# Fitting a helical minibinder to a Bacteroidales nucleotidyltransferase domain

A surface that mixes charged and nonpolar side chains sets a binder two tasks at once: it must cover the nonpolar patches while leaving each charge either a partner or access to water. The site considered here, on a nucleotidyltransferase domain-containing protein from Bacteroidales, is such a surface. It spans an acidic helix, strands bearing aromatic rings, and the loops and helical turns around them.

Target sequence: MKVDYQTMLELIKQNVHEVDAAAQVWLYGSRARGEAHDDSDWDVLVLSPKEKLTFKEEEQFMDHICDVIVKTGQAIQLFAYGMKDWHSRHSITPFYQNVQSEAILL

Starting sequence of the 78-residue minibinder: FKKEFRERYKGYGKKVQIKLAGKFFEEAHKQLKKTWKELIDMLGELGGENPKKAIKKAWFDFKNFEEEVDELLDELQQ

A model of the two together, with the target as the first chain:
Amino acid sequence: MKVDYQTMLELIKQNVHEVDAAAQVWLYGSRARGEAHDDSDWDVLVLSPKEKLTFKEEEQFMDHICDVIVKTGQAIQLFAYGMKDWHSRHSITPFYQNVQSEAILL
Amino acid sequence: FKKEFRERYKGYGKKVQIKLAGKFFEEAHKQLKKTWKELIDMLGELGGENPKKAIKKAWFDFKNFEEEVDELLDELQQ
Repeated sequence: MKVDYQTMLELIKQNVHEVDAAAQVWLYGSRARGEAHDDSDWDVLVLSPKEKLTFKEEEQFMDHICDVIVKTGQAIQLFAYGMKDWHSRHSITPFYQNVQSEAILL
Repeated sequence: FKKEFRERYKGYGKKVQIKLAGKFFEEAHKQLKKTWKELIDMLGELGGENPKKAIKKAWFDFKNFEEEVDELLDELQQ
């Protein structure tokens, strides 16, 4: 199924908020940079207001986003962290630096 | 992963080890991204059973590795 950009963002945001309505949803990667192709992944970062997420809590976000993946056929790569954990433990990694340079809050 | 990392790099300074761990974290995400699209496309072509289970399995395998790298980063930064 082909889904336009805005509809896809709304589906992603809606399914994340089914798990945690207070979570921030960020888009990064080529789709955030405006360099995406039709076959590009949707790179999504979820930041929960909780200090740190357990593995089980991360799984809940992924479980809901899998429904969007199956429905749309779009490759969505989702990672979820607690907001404080993301900005402290991960801030020294190249991954964090790349995401912070381009991420768009949905 | 942590045990192998410690054995291979135990002779290096802490800042070097932190940089290497961060690069492994980044490389893991790049490899997942490459294989993720292929997995999703393959599941659509096969048209088999519930593809959600296969997608979650791949995600779990990645998260197990990522968690070990996260723990290593915590230990190195103490």

In the starting design, binder helix 2 lies across target Q77, F79 and F95. Binder helix 3 follows the acidic helix, from target V70 to F55, and continues to target R89 and I92. Every structure and every effect on binding described here comes from computational prediction, and none is measured.

Each candidate is made from the best design so far, called the reference, and compared with it. Substitutions always refer to the binder, and target residues are identified as such.

## 1. F60R

F60R, on helix 3, leaves predicted binding about the same. The phenylalanine rests against target F55, and arginine keeps that contact while adding a salt bridge to target E59. An exposed ion pair may barely repay the cost of taking water from its charges, which could explain the tie. The starting design remains the reference.

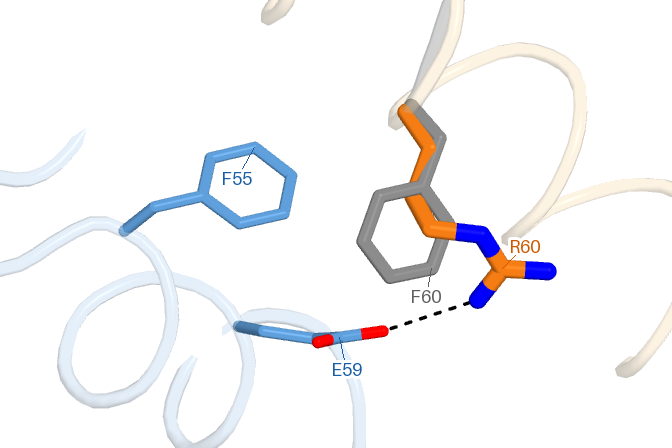
F60R beside target F55 and E59, with the old side chain in gray, the new one in orange and target residues in blue. In every panel, a dashed line is a polar contact in that particular model; the text counts only contacts that most of the models share.

## 2. H29R + W36I

Together, H29R and W36I on helix 2 give a predicted gain. Arginine at 29 lies against target F79 and F95, as histidine does. The tryptophan at 36 touches target M62, A75, I76 and Q77 and hydrogen-bonds to the target I76 backbone, whereas isoleucine keeps only target Q77.

Nearby, binder K33 gains a backbone hydrogen bond to target Q77, and binder K37 a salt bridge to target D41. The smaller side chain may let the helix settle against the strand, although neither substitution is tested alone. Both are carried forward in the new reference.

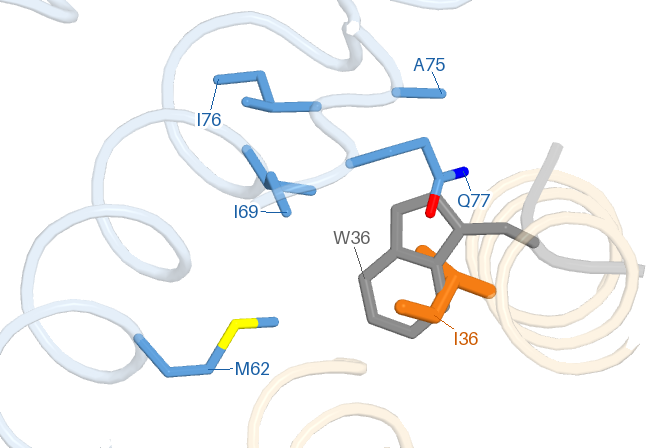
W36I among target M62, I69, A75, I76 and Q77.

## 3. G22N

With G22N in helix 2, the candidate ranks level with the reference. Glycine only grazes target T93 and P94, and asparagine is similarly loose against target I92 and T93. The added amide finds no firm partner, while binder D70 trades its salt bridge with target R89 for a backbone hydrogen bond. The reference is unchanged.

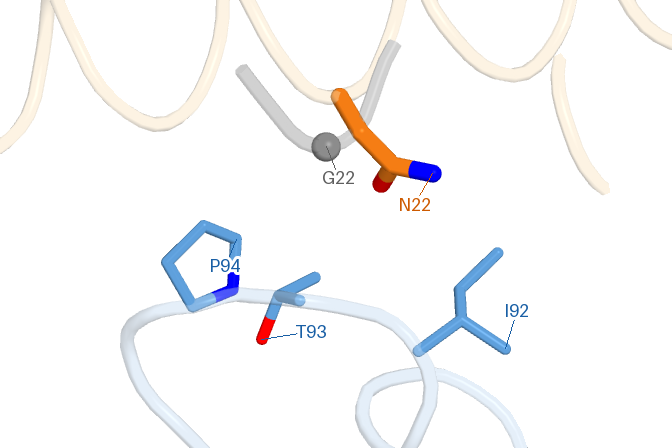
G22N near target I92, T93 and P94.

## 4. G22L + W59A + K63G

Combining G22L on helix 2 with W59A and K63G on helix 3 produces a large predicted loss. The complex cannot be modelled with confidence, so only the old contacts can be read. In the reference, binder W59 covers target E58, E59 and M62, and binder K63 lies on target F55 while pairing with target E58.

Removing both side chains plausibly takes away an anchor, and glycine may also destabilize the helix. The loss cannot be divided among the substitutions, and none is kept.

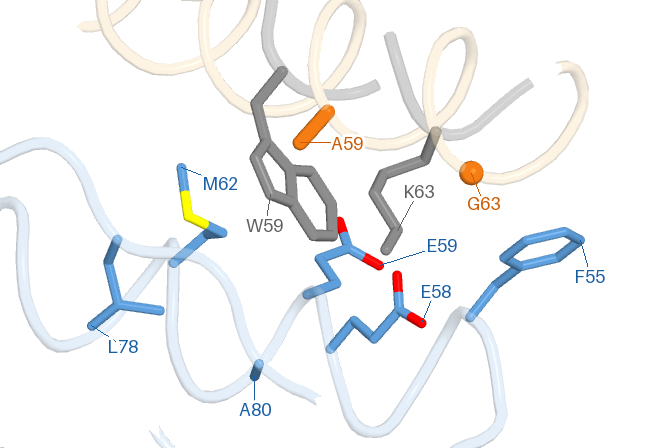
W59A + K63G with target F55, E58, E59, M62, L78 and A80.

## 5. G22N + I40V + F60R

Predicted affinity is higher for G22N + I40V + F60R, which becomes the reference. On helix 2, valine at 40 keeps isoleucine's contact with target A75 but exchanges target I69 for Q74, and binder I55 picks up target I69. Binder R60 reaches target F55 and E59, where the phenylalanine it replaces has no steady contact in the previous reference. Binder N22 still only brushes the surface.

G22N and F60R are each neutral in earlier candidates, so the gain may come from I40V or from the combination.

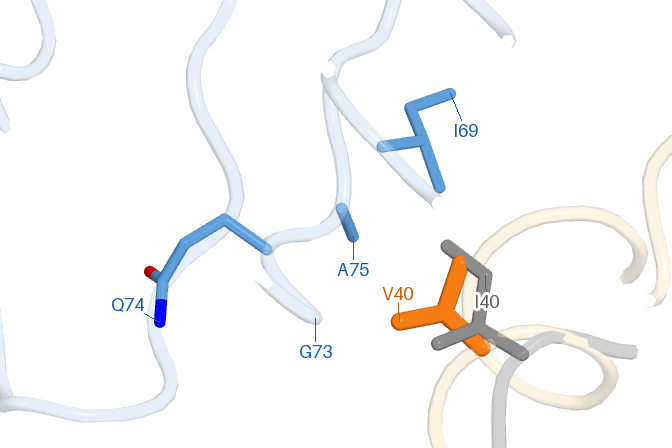
I40V beside target I69, G73, Q74 and A75.

## 6. I55Y

I55Y, on helix 3, ranks far lower than the reference. Isoleucine sits on target C66 and I69. Tyrosine retains both, adds target M62 and hydrogen-bonds to the backbone of target I76.

Elsewhere, binder K33 loses its backbone hydrogen bond to target Q77 and its contact with target F79, and binder K52 loses its salt bridge to target D63. The bulky ring may make its own contacts at the expense of the surrounding fit. Isoleucine stays.

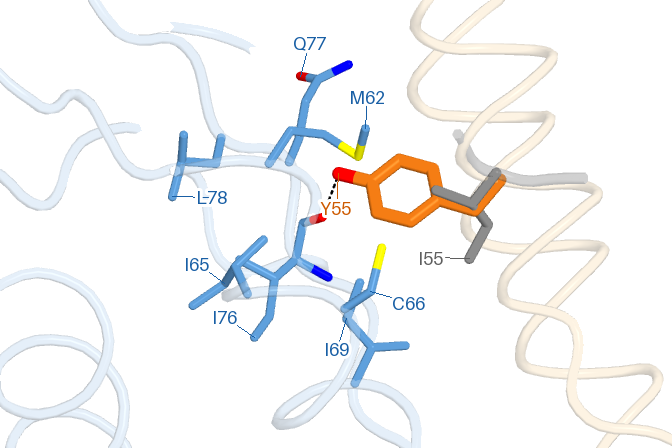
I55Y amid target M62, I65, C66, I69, I76, Q77 and L78.

## 7. I36Q

Predicted binding is weaker with I36Q in helix 2. Isoleucine presses against target Q77, while glutamine only skims target M62 and Q77. The salt bridge from binder K52 to target D63 also disappears. A flexible amide without a hydrogen-bond partner is probably a poor replacement for compact hydrocarbon here, and the reference keeps I36.

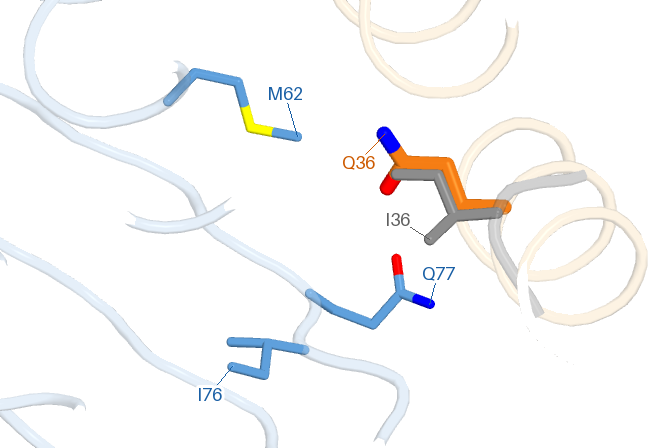
I36Q with target M62, I76 and Q77.

## 8. N50I

N50I, in the loop before helix 3, makes no appreciable difference by the score and is not retained. Asparagine touches target V70, whereas isoleucine makes no steady contact, and binder L43 meets target V70 instead. The salt bridge between binder K52 and target D63 is lost here too, which suggests that its absence alone does not explain the losses in candidates 6 and 7.

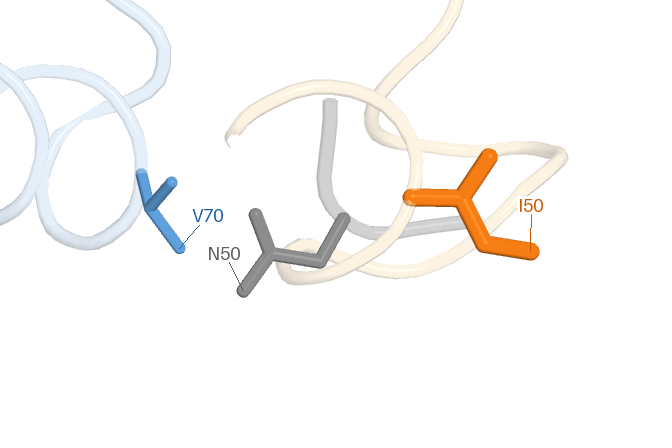
N50I near target V70.

## 9. F25L

The candidate carrying F25L on helix 2 is superior by the score. Phenylalanine has only glancing contact with target Y81 and H90, and leucine has no steady target contact, so the position's own contacts do not explain the gain.

New contacts appear elsewhere: binder N22 with target P94, binder L43 with target V70, and a salt bridge from binder E67 to target R89. Binder E26 gives up a hydrogen bond to the target F95 backbone. Removing an underused ring may let the helices seat more comfortably. L25 enters the reference.

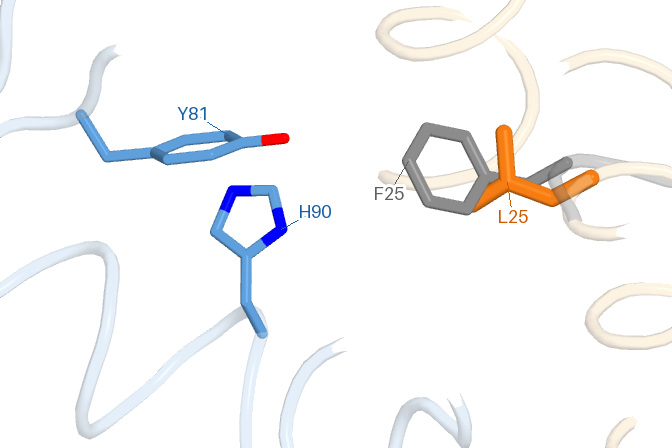
F25L near target Y81 and H90.

## 10. I36S

I36S, in helix 2, brings a predicted loss. Serine scarcely reaches target Q77, on which isoleucine rests. Neighbors along the helix also let go, binder K33 of target F79 and binder V40 of target G73. Since both glutamine and serine rank below isoleucine, this position appears to favor nonpolar packing over a polar group, long or short. The reference stands.

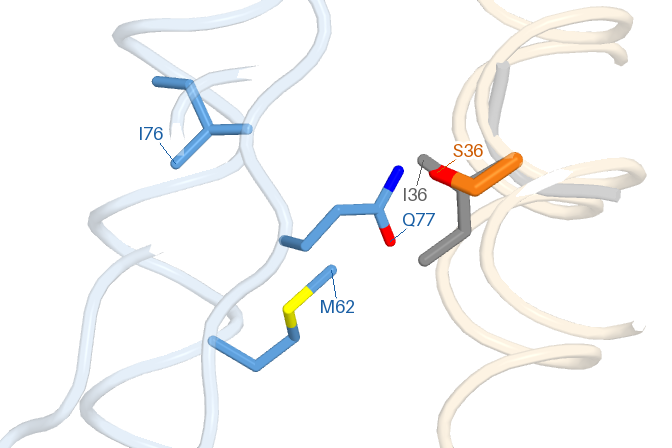
I36S with target M62, I76 and Q77.

## 11. E7K + I36S

Pairing E7K with I36S also gives lower predicted affinity than the reference. Position 7, on helix 1, has no steady target contact with either charge. Serine at 36 again barely meets target Q77, and binder K33 again loses target F79. I36S causes a loss by itself and is the likely cause here, with no rescue from the charge reversal. Neither is kept.

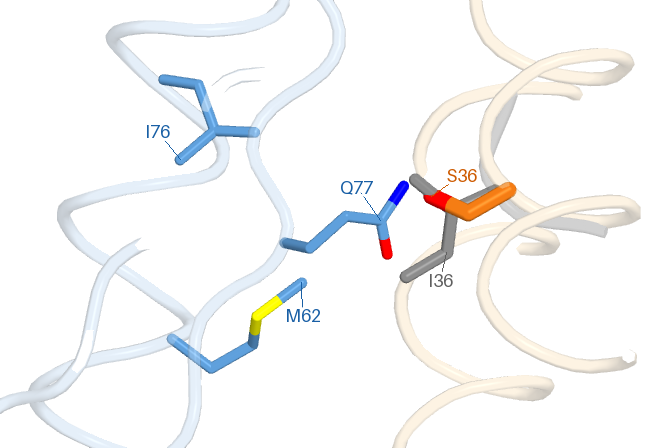
The I36S substitution of this pair, with target M62, I76 and Q77.

## 12. D70L

Predicted binding is stronger with D70L on helix 3. Aspartate touches target R89 and forms a salt bridge with it. Leucine gives up the bridge but lies against both target R89 and H90, and binder N22 gains a hydrogen bond to the backbone of target I92.

Arginine's methylene chain and histidine's ring both offer surfaces for a nonpolar neighbor. With binder E67 already paired to target R89, covering those surfaces is probably worth more than a second carboxylate. This candidate becomes the reference.

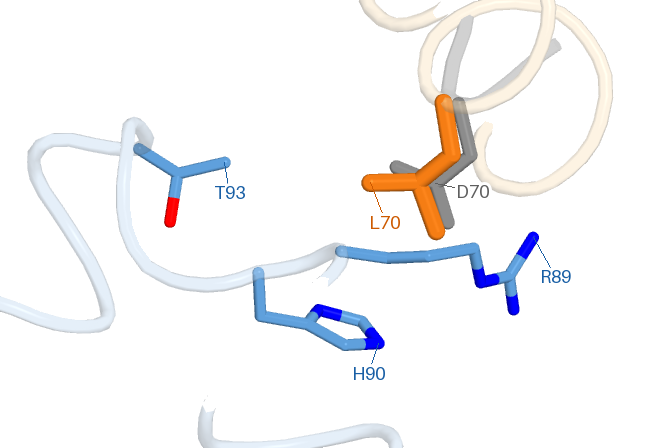
D70L beside target R89, H90 and T93.

## 13. R60K

R60K, on helix 3, ranks about the same as the reference. Lysine preserves the contact with target F55 but not arginine's salt bridge to target E59. As in candidate 1, that ion pair seems to contribute little. R60 is retained.

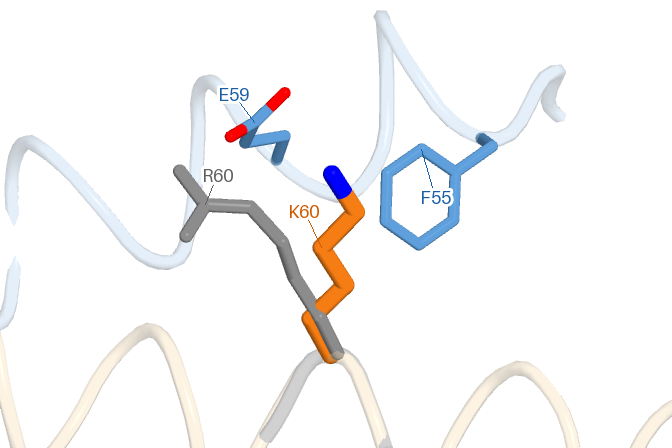
R60K beside target F55 and E59.

## 14. L73M

Predicted affinity is essentially unchanged by L73M, near the end of helix 3. Both side chains rest on target I92, although binder Q77 loses its own contact with that residue. Two nonpolar groups of similar size apparently serve equally well, and leucine stays.

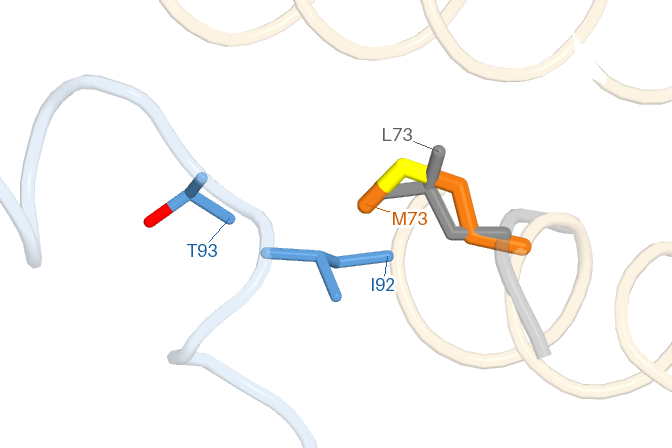
L73M with target I92 and T93.

## 15. K37Q + P51A + L73I

K37Q + P51A + L73I yields neither a predicted gain nor a loss. On helix 2, glutamine at 37 drops lysine's hydrogen bond to the target D39 backbone and only brushes the nearby surface. On helix 3, alanine at 51 loses proline's faint contact with target V70, while isoleucine at 73 still meets target I92. These positions seem tolerant, though opposing effects could cancel. The reference is kept.

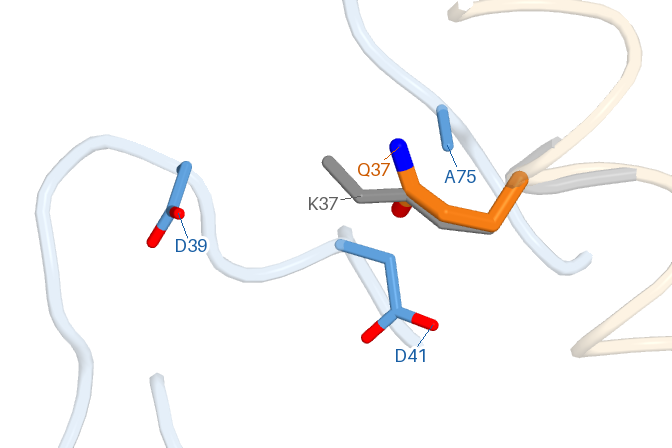
K37Q near target D39, D41 and A75.

## 16. K37Y

With K37Y on helix 2, the candidate ties with the reference and is set aside. Tyrosine, like lysine, hydrogen-bonds to the backbone of target D39. A positive charge at this position therefore appears dispensable, despite the acidic target loop beside it.

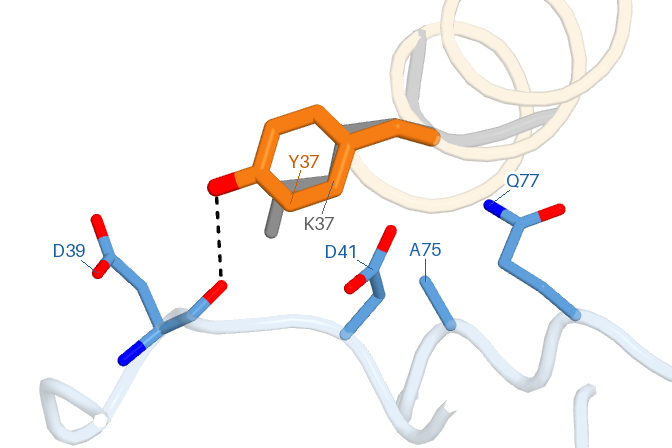
K37Y with target D39, D41, A75 and Q77.

## 17. G48P

G48P, in the loop between helices 2 and 3, has no clear effect on predicted binding. Neither residue makes steady contact with the target. Binder K37 gains a salt bridge to target D41, while binder V40 and I55 both lose target I69. Proline restricts the backbone and may shift the flanking helices slightly without net benefit. Glycine remains.

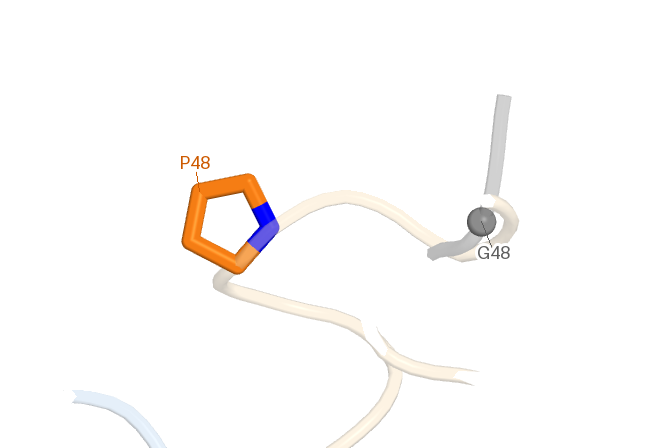
G48P with the old binder laid onto the new pose, and no target residue close enough to be drawn.

## 18. K37R

By the score, K37R on helix 2 is on a par with the reference. Arginine keeps the hydrogen bond to the target D39 backbone and adds a salt bridge to target D41. Candidates with lysine, glutamine, tyrosine or arginine here all rank alike, perhaps because water competes well for this loop. K37 stays.

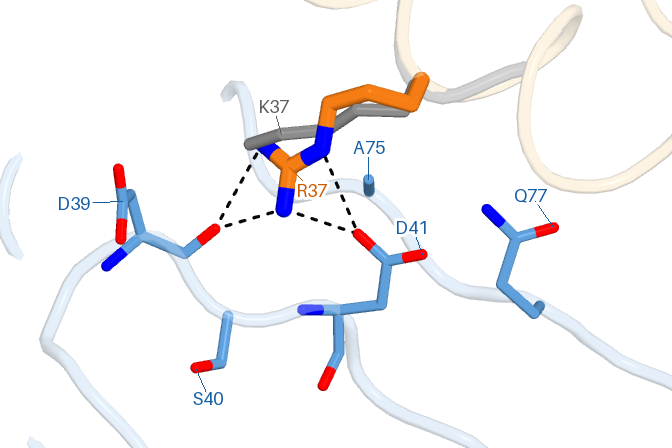
K37R with target D39, S40, D41, A75 and Q77.

## 19. I55L + E67D

I55L + E67D, both on helix 3, leaves the ranking about where it is. Leucine covers target C66 and I69 as isoleucine does, and the shorter aspartate still pairs with target R89. Set beside I55Y, this suggests that position 55 accepts altered branching more readily than a large polar ring. The reference is unchanged.

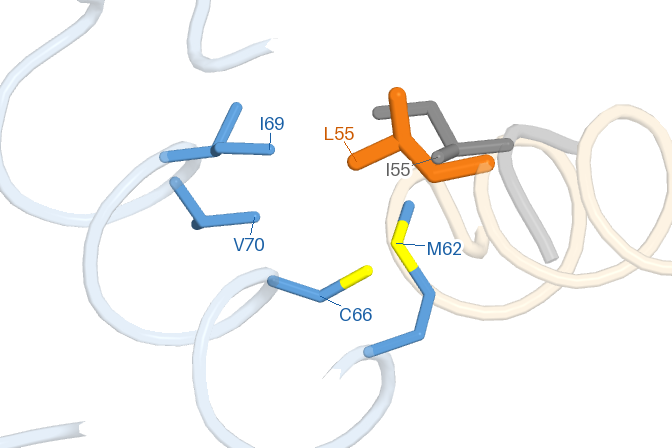
I55L among target M62, C66, I69 and V70.

## The resulting design

Candidate 12 is the best of the series. It carries G22N + F25L + H29R + W36I + I40V + F60R + D70L, ranks far higher than the starting design and has a confidently predicted interface.

Final sequence: FKKEFRERYKGYGKKVQIKLANKFLEEARKQLKKTIKELVDMLGELGGENPKKAIKKAWRDFKNFEEEVLELLDELQQ

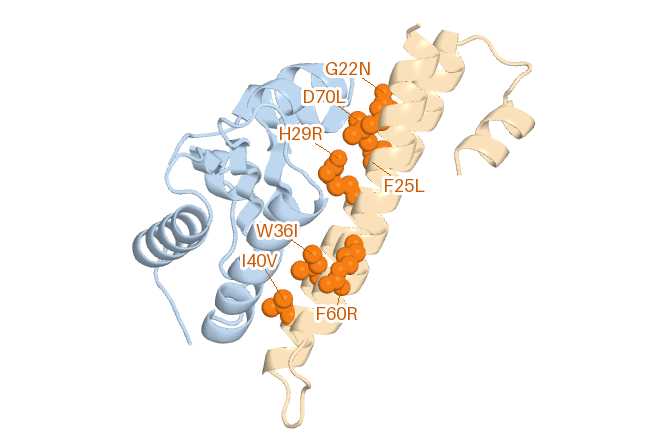
The whole final complex, with the target in pale blue, the binder in pale orange and side chains that differ from the start as orange spheres.

## What this target asks of a binder

The predictions favor medium-sized aliphatic side chains at the main packing positions: isoleucine at 36 against target Q77, isoleucine or leucine at 55 against target C66 and I69, and leucine at 70 against target R89 and H90. Leucine is also preferred to phenylalanine at 25, apparently for indirect reasons. Binder W59 and K63 probably anchor helix 3 on the acidic helix, while binder R29 covers target F79 and F95 and binder V40 meets target A75, although these positions are varied only in combinations.

Complementary charges surround this packing, with binder K33 facing target D43, binder K52 and K56 facing target D63, and an acid at 67 facing target R89. Extra salt bridges from positions 37 and 60 bring no clear predicted benefit on their own, and position 73 accepts several nonpolar side chains.

The predictions disfavor glutamine or serine at 36, tyrosine at 55, and the combination that strips the side chains from 59 and 63 while placing leucine at 22. Across the series, the fit of both helices appears to matter more than how many contacts any one side chain makes.